Q: What surface does this minibinder cover on its target, the ribosome maturation factor RimM?

Target sequence: MNSQAPHSYGFYLNQPLSELQTNNPESPDSLVVVGIILGSHGVYGELRIRVLSDVPHRFDQGETLYLASQPFRILSSSKGRSDNLILKLQGIDTPGAARDVVGQELSCRADSAPALPENEYFHYQLMGLQVITEEGEPLGRIAEIIITGSNDVYVVSGPDGEILLPALSQVVLQVNLEAGTMVVRLMDGLR

Starting binder: SHYPNSAFARIKDDKVHILFIYEGKEYPYVVVPDNIDELKRDPDAFHMFLVGFLQEFRKEMKQ

Modelled complex:
Amino acid sequence: MNSQAPHSYGFYLNQPLSELQTNNPESPDSLVVVGIILGSHGVYGELRIRVLSDVPHRFDQGETLYLASQPFRILSSSKGRSDNLILKLQGIDTPGAARDVVGQELSCRADSAPALPENEYFHYQLMGLQVITEEGEPLGRIAEIIITGSNDVYVVSGPDGEILLPALSQVVLQVNLEAGTMVVRLMDGLR
Amino acid sequence: SHYPNSAFARIKDDKVHILFIYEGKEYPYVVVPDNIDELKRDPDAFHMFLVGFLQEFRKEMKQ
Repeated sequence: MNSQAPHSYGFYLNQPLSELQTNNPESPDSLVVVGIILGSHGVYGELRIRVLSDVPHRFDQGETLYLASQPFRILSSSKGRSDNLILKLQGIDTPGAARDVVGQELSCRADSAPALPENEYFHYQLMGLQVITEEGEPLGRIAEIIITGSNDVYVVSGPDGEILLPALSQVVLQVNLEAGTMVVRLMDGLR
Repeated sequence: SHYPNSAFARIKDDKVHILFIYEGKEYPYVVVPDNIDELKRDPDAFHMFLVGFLQEFRKEMKQ
């Protein structure tokens, strides 16, 4: 068991309401919430889901859903009452495993690339940007973007190793794609 | 199967349950932070907590 950091950081249970969607394999992953896990059903780890999407075929057998951004193939899907479905996901095979995910959101990949909203960027646009503090200190270049259930995490590779930066408005102050730069504010616990 | 590197967390029973996907493998953790009440009420604080824990995890994986 790894130890945790000695001081506290922010806490997320909810995703931002405005998420980018994409179906381009070279673009950053973009997920849209399509359901909420209400409970365990049956003895094989089936899930009772409140459906939040009207898009046809989204819950068909063989389709992939994301739970905490991890992919799960739908092995079976049957209608329940009202807006509910009973889903069997590959890899969630016991009532205990099903209960462990109650209350979590199910997502899917976007069907198309959305128009860029203000201050949001696709991952491929951010890869390789030079990251500079608001004081002008260069930290390195974006080498990786880590997906979470909420804001992304930028891995900045520099001469002193890597620094992980949350994609929060109080941290990412400016992105200039033409100049190839990102201006950030370092906060306690980000190193 | 190849999965993207990912970092997820939620609170259950006053514990933070964390799942990292790193180079195709799952690394689950359960931690009990001293300030769980702050993490429950402040999404940005919780995200920063996850980032800090992920940074320590990645330091260990690179050593």

A: It covers an exposed strand edge and the hydrophobic patch beside it. The binder's N5 and A7 form backbone hydrogen bonds with target I147, while its second helix lies across target I146, V153, L164, P166 and L168. RimM's acidic E144 and E162 border the patch. The structures and binding effects described here, however plausible, are computed rather than measured.

Q: The first trial is S6F, on the binder's first strand, where serine rests against target I147. Is it a predicted upgrade or downgrade?

A: A large downgrade. Phenylalanine still touches I147, but the binder adopts a different pose. A rigid aromatic ring may fit poorly beside the paired strands. The starting design remains the running best.

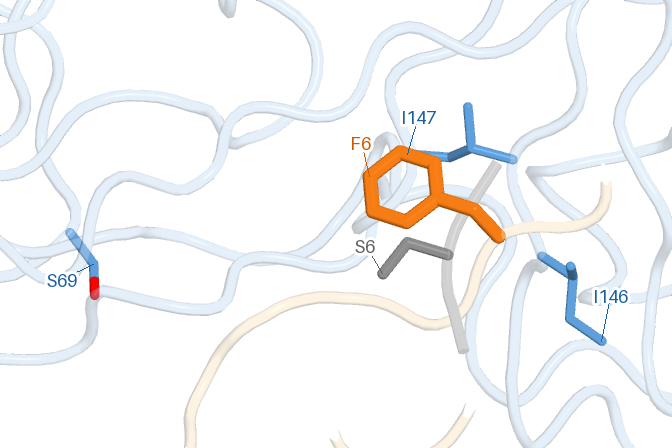
S6F near target S69, I146 and I147, with the old side chain gray, the new one orange and target residues blue. Each close-up shows one of several predicted models, with close polar atoms joined by dashes; the text goes by what most predictions agree on, which may be fewer bonds.

Q: Say we put H47M into the second helix. Histidine touches target T148, N151, P166 and L168 and hydrogen-bonds to N151's backbone. Gain, loss or no real change?

A: A predicted gain, so H47M is carried forward. In a new pose, methionine lies against N151 and L168 without that hydrogen bond. A flexible, nonpolar side chain probably suits this partly greasy spot better.

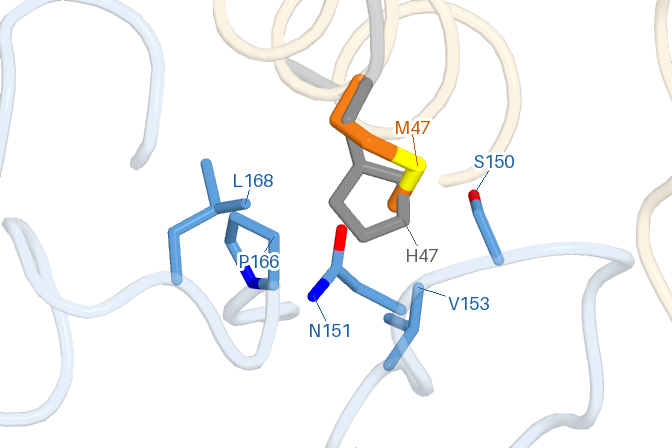
H47M beside target N151, P166 and L168.

Q: Next come P4Q, F46L and G52Q, all at positions lacking steady target contact. Do they tighten or loosen the modelled complex?

A: They tighten it, and all are kept. Q4, in the opening loop, hydrogen-bonds to target I145's backbone and touches I147. On the helix, Q52 reaches target G189, while L46 makes no lasting contact. The glutamines plausibly extend the interface, though no swap can take sole credit.

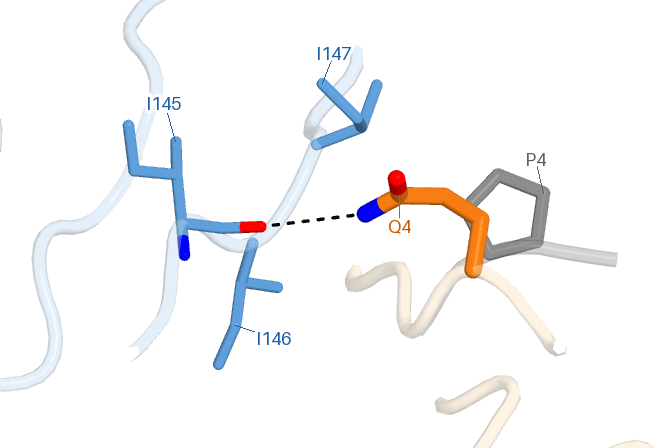
P4Q beside target I145, I146 and I147.

Q: Do Q4M, D44S and Q52Y make the binder stickier? They replace both new glutamines and an aspartate that touches target L168 and hydrogen-bonds to Q170.

A: No, less sticky by prediction. M4 keeps target I147 but loses the I145 bond, S44 keeps Q170 but leaves L168, and Y52 only grazes G189. These losses may outweigh a regained bond from binder Q55 to target L164's backbone.

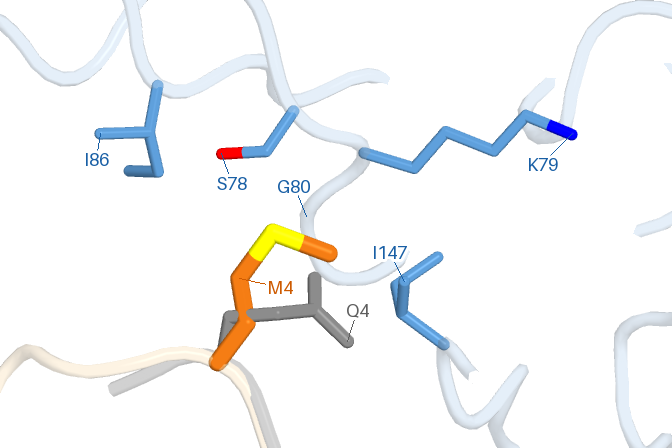
Q4M with target K79, I86 and I147.

Q: Binder S6 touches target I147, A7 pairs with its backbone, and L54 covers I146 and L164. Would S6Y, A7E and L54T hold RimM more firmly than the running best does?

A: No, far less firmly in the model. Y6 and E7 retain the I147 contacts, and E7 adds target I146 and T148. However, T54 loses I146, and binder F8 leaves target T148 and G149. Placing a charge beside the hydrophobic patch while shrinking the leucine could be costly, as could another ring at position 6.

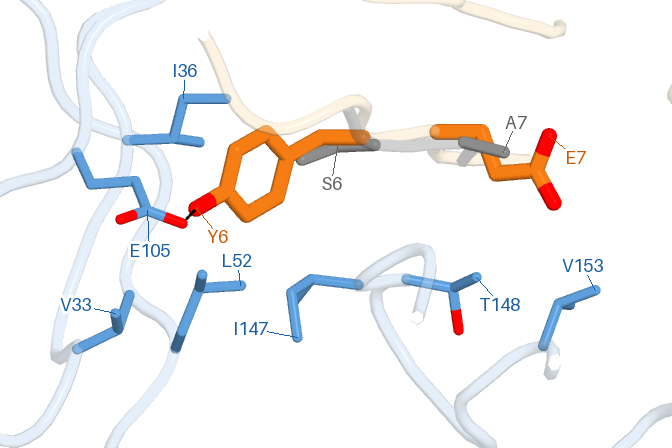
S6Y and A7E near target I147, T148 and V153.

Q: Binder M48 sits against target L168 and L190. Is M48I an upgrade or a downgrade?

A: Neither; the prediction is a sideways move, and M48 stays. Isoleucine keeps L168 and trades L190 for target M187, apparently exchanging one hydrophobic contact for a comparable one.

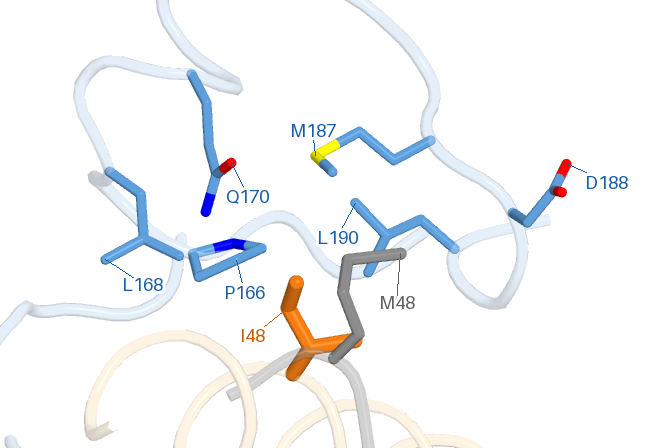
M48I among target L168, M187 and L190.

Q: Suppose we introduce Q4Y, F8S and L54W. Currently Q4 engages target I145 and I147, F8 covers T148 and G149, and L54 meets I146 and L164. Gain, loss or little change?

A: A large predicted loss. Y4 and S8 have no steady contacts, and binder N5 and A7 lose their backbone bonds to I147. W54 adds target V153, but that seems poor compensation for an unpaired strand.

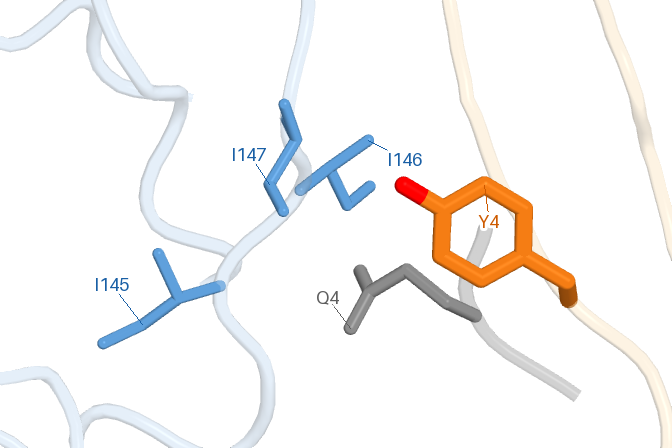
Q4Y with target I145, I146 and I147.

Q: Binder R10 has no steady partner, M47 touches target T148, N151, P166 and L168, and M48 touches L168 and L190. Do R10T, M47F and M48I tighten or loosen the computed complex?

A: They loosen it. F47 adds target V153 and I48 again finds M187, but binder Q52 leaves target G189. Since M48I alone is neutral, the rigid ring is a reasonable suspect, although R10T cannot be excluded.

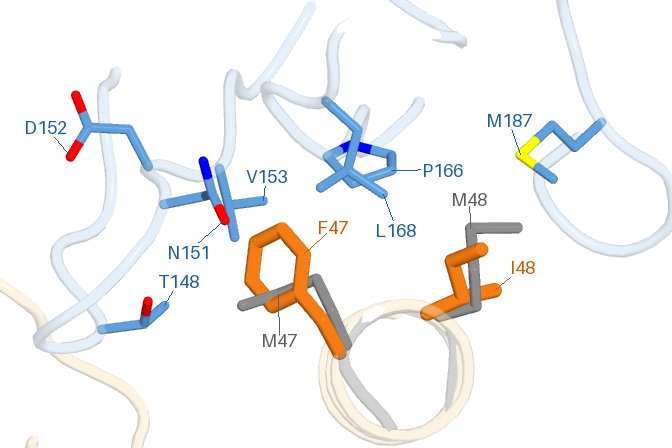
M47F and M48I near target V153, P166, L168 and M187.

Q: Do N5I, L54F and R58H make it stickier? N5 bonds to target E144 and I147, and L54 covers I146 and L164. R58 forms salt bridges with E144 and E162 while lying across I146, V155 and L164.

A: No, it is predicted to be far less sticky. No reliable pose emerges, so the new contacts are unknown. Histidine, shorter and mostly uncharged, would probably struggle to replace arginine between those acids.

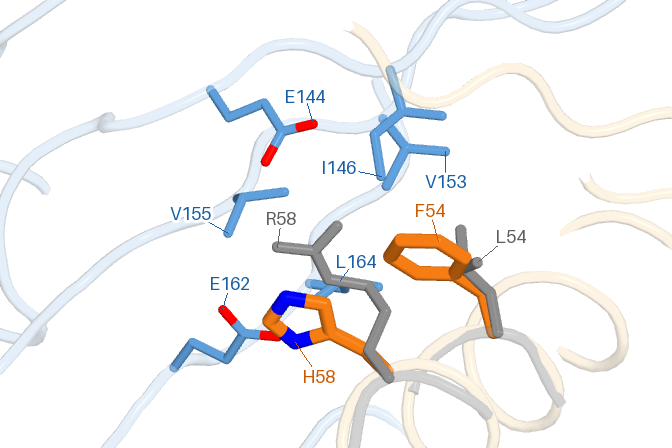
R58H and L54F overlaid on the earlier pose, near target E144, I146, E162 and L164.

Q: I'm curious whether M47L, Q52L and Q55I leave RimM more firmly bound. M47 touches target T148, N151, P166 and L168, Q52 meets G189, and Q55 merely brushes L164, L190 and R191.

A: No, about as firmly in the model. L47 drops only T148, L52 keeps G189, and I55 settles against L164 and L190. The packing gained may simply balance the packing lost.

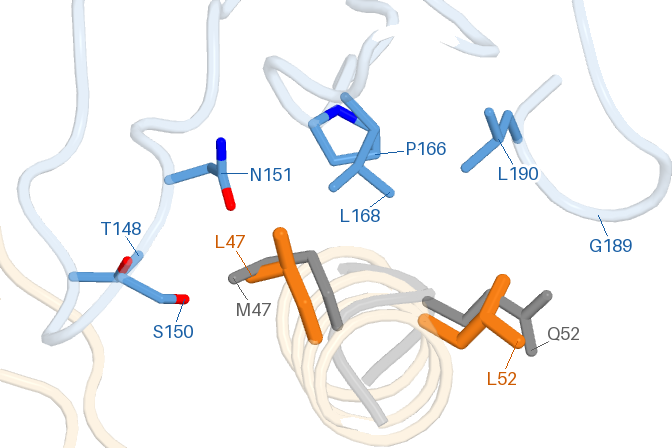
M47L and Q52L near target N151, P166, L168 and G189.

Q: Is D44A with M47L and Q55Y an upgrade or a downgrade? The same M47 and Q55 contacts are at stake, plus D44's hold on target L168 and Q170.

A: Neither; predicted binding is about level. A44 keeps only L168, L47 again drops T148, and Y55 meets L164. Binder Y29 and V30 also reach target L20, so new contacts could be masking a cost of losing the Q170 bond.

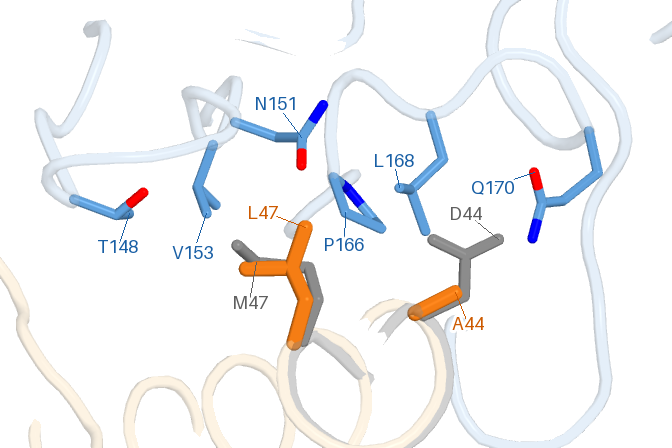
M47L and D44A near target P166, L168 and Q170.

Q: Say we make S6N, A7V and Q55L, where S6 and A7 engage target I147 and Q55 skims the surface around L164. Gain, loss or no real change?

A: A large computed loss. The I147 contacts survive and L55 meets L164, but binder V51, Q52 and K62 lose target V153, G189 and E162, respectively. Branched valine may need more room than alanine, nudging the helix aside.

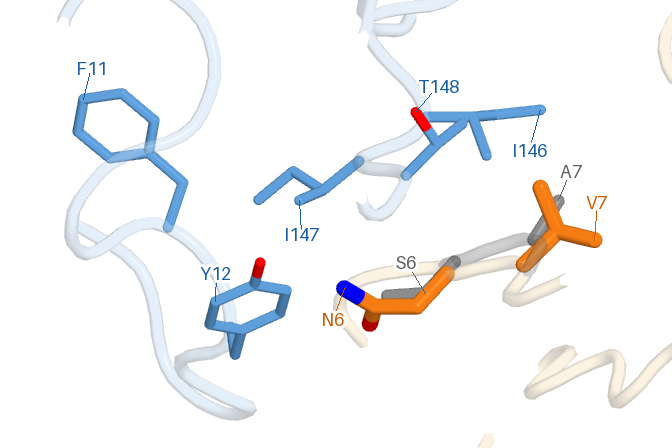
A7V and S6N near target I146, I147 and T148.

Q: Do S6L, M47L and Q52N tighten or loosen the modelled complex? The old residues touch, in order, target I147, the site around N151 and P166, and G189.

A: Neither; it is essentially unchanged. L6 keeps I147, L47 holds N151, P166 and L168, and the shorter N52 only skims G189. Position 6 apparently has room for some larger side chains.

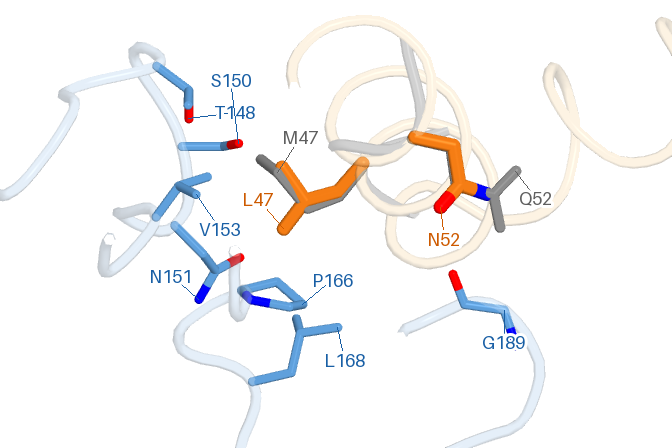
M47L and Q52N with target N151, P166, L168 and G189.

Q: Do S6A, A7M and L54Y make it stickier? Again, S6 and A7 lie along target I147, with L54 over I146 and L164.

A: No, much less sticky by prediction. A6 makes only glancing contact, M7 stays paired and adds target T148, and Y54 keeps leucine's partners. Yet binder Q4 and N5 lose their bonds to the target backbone. Extra bulk at 7 or 54 may pry the loop away.

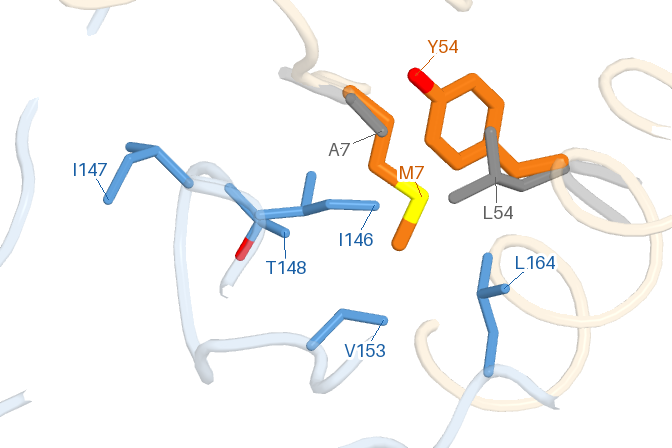
A7M and L54Y near target I146, I147, T148 and L164.

Q: Would A7I, M47H and R58K hold RimM more firmly? A7 pairs with target I147, M47 sits by N151 and P166, and R58 bridges E144 and E162.

A: No, far less firmly in the prediction, with no trustworthy pose to explain why. Restoring histidine undoes an earlier gain, isoleucine may crowd the strand, and lysine keeps arginine's charge without its broad hydrogen-bonding tip. Any could contribute.

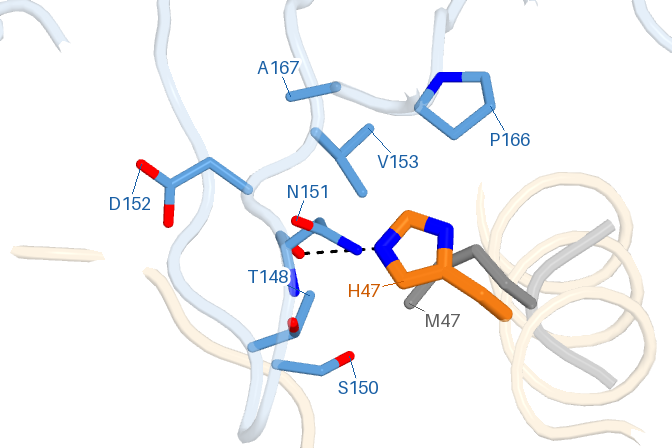
M47H near target T148, N151 and P166.

Q: Binder S6 touches target I147, F20 on the second strand has no steady target contact, and K62 leans on target E162. Are S6K, F20V and K62Q an upgrade or a downgrade?

A: A predicted upgrade, and the new running best. K6 still touches I147, V20 stays off the target, Q62 grazes E162, and binder L54 loses target L164. These contacts don't explain the improvement.

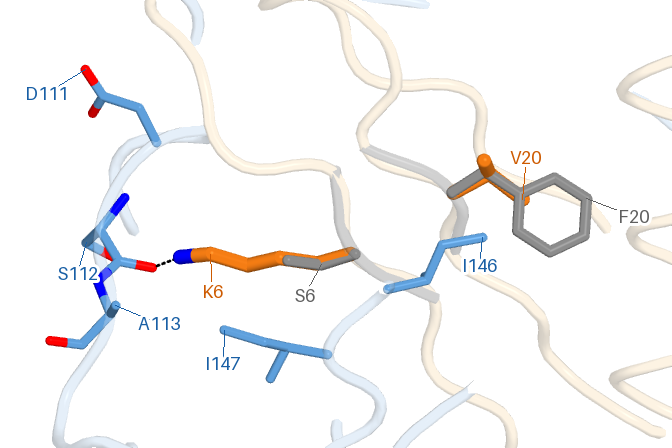
S6K and F20V with target D111, I146 and I147.

Q: Suppose we add K25F on the third strand, where lysine has no steady target partner. Gain, loss or no real change?

A: No real change is predicted, so K25 stays. Phenylalanine finds no partner either, which probably explains it, although the shifted pose adds contacts elsewhere, including a salt bridge from binder K6 to target E63.

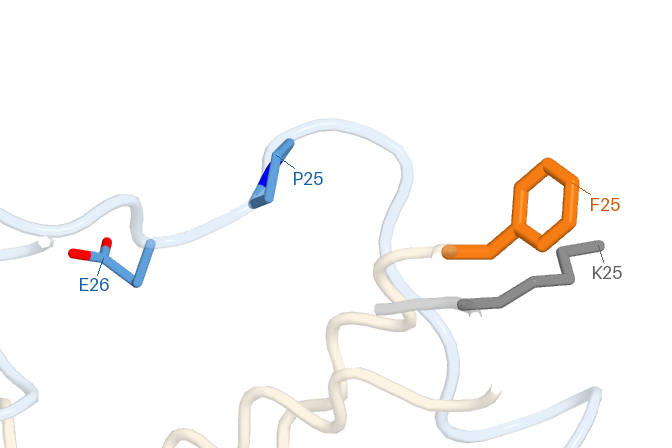
K25F with target P25 and E26.

Q: Do Q4I, V51A and E60F make it stickier? Q4 engages target I145 and I147, V51 sits on V153, L164 and P166, and E60 touches target L17.

A: No, less sticky in the model, with a different pose. I4 loses the I145 bond and only brushes I147, A51 loses L164, and F60 has no steady contact. Both the missing bond and the thinner central packing may matter.

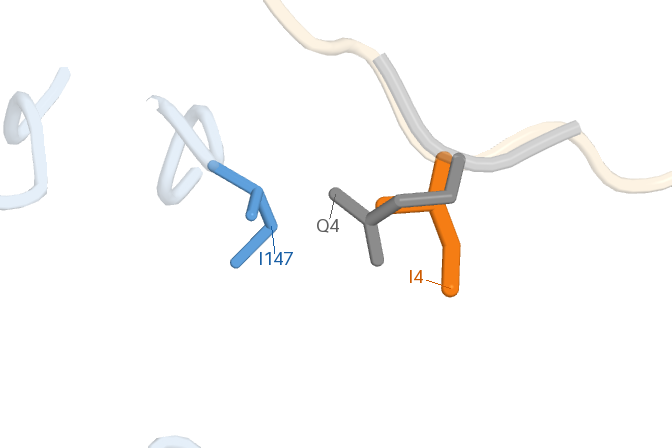
Q4I beside target I147.

Q: Which design is best overall?

A: The one carrying P4Q, S6K, F20V, F46L, H47M, G52Q and K62Q. It is predicted to bind far better than the start, with a confidently modelled interface.

Final sequence: SHYQNKAFARIKDDKVHILVIYEGKEYPYVVVPDNIDELKRDPDALMMFLVQFLQEFRKEMQQ

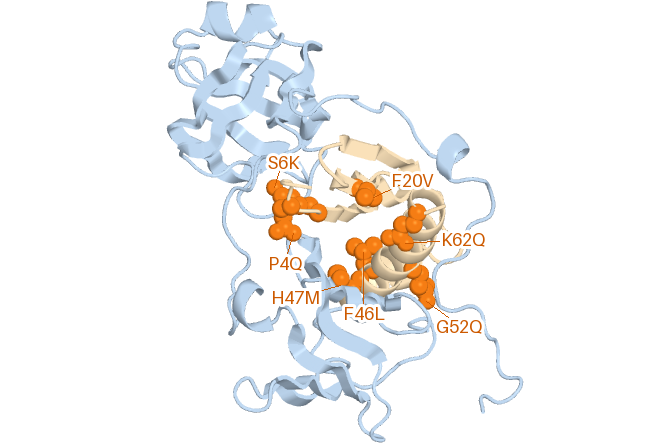
The final complex, with RimM pale blue, the binder pale orange and side chains that differ from the start as orange spheres.

Q: What does this target want from a binder?

A: The predictions favor backbone pairing from binder N5 and A7 to target I147, flanked by glutamine at 4 bonding to target I145 and F8 covering T148 and G149. Along the helix, they favor nonaromatic hydrophobic side chains: methionine at 47, with leucine apparently tolerated, methionine or isoleucine at 48, valine at 51 and leucine at 54. At the rim, the best design keeps R58 between target E144 and E162, D44 on target Q170, and Q52 on target G189, though 44, 52 and 55 seem more forgiving.

The clearest thing to avoid is phenylalanine at 6, where leucine and lysine both appear acceptable. Every variant that enlarges A7 or replaces Q4, L54 or R58 also fares worse, though always alongside other swaps, so individual blame is uncertain. Overall, the predictions favor preserving the strand pairing and salt bridges over adding bulk to the hydrophobic patch.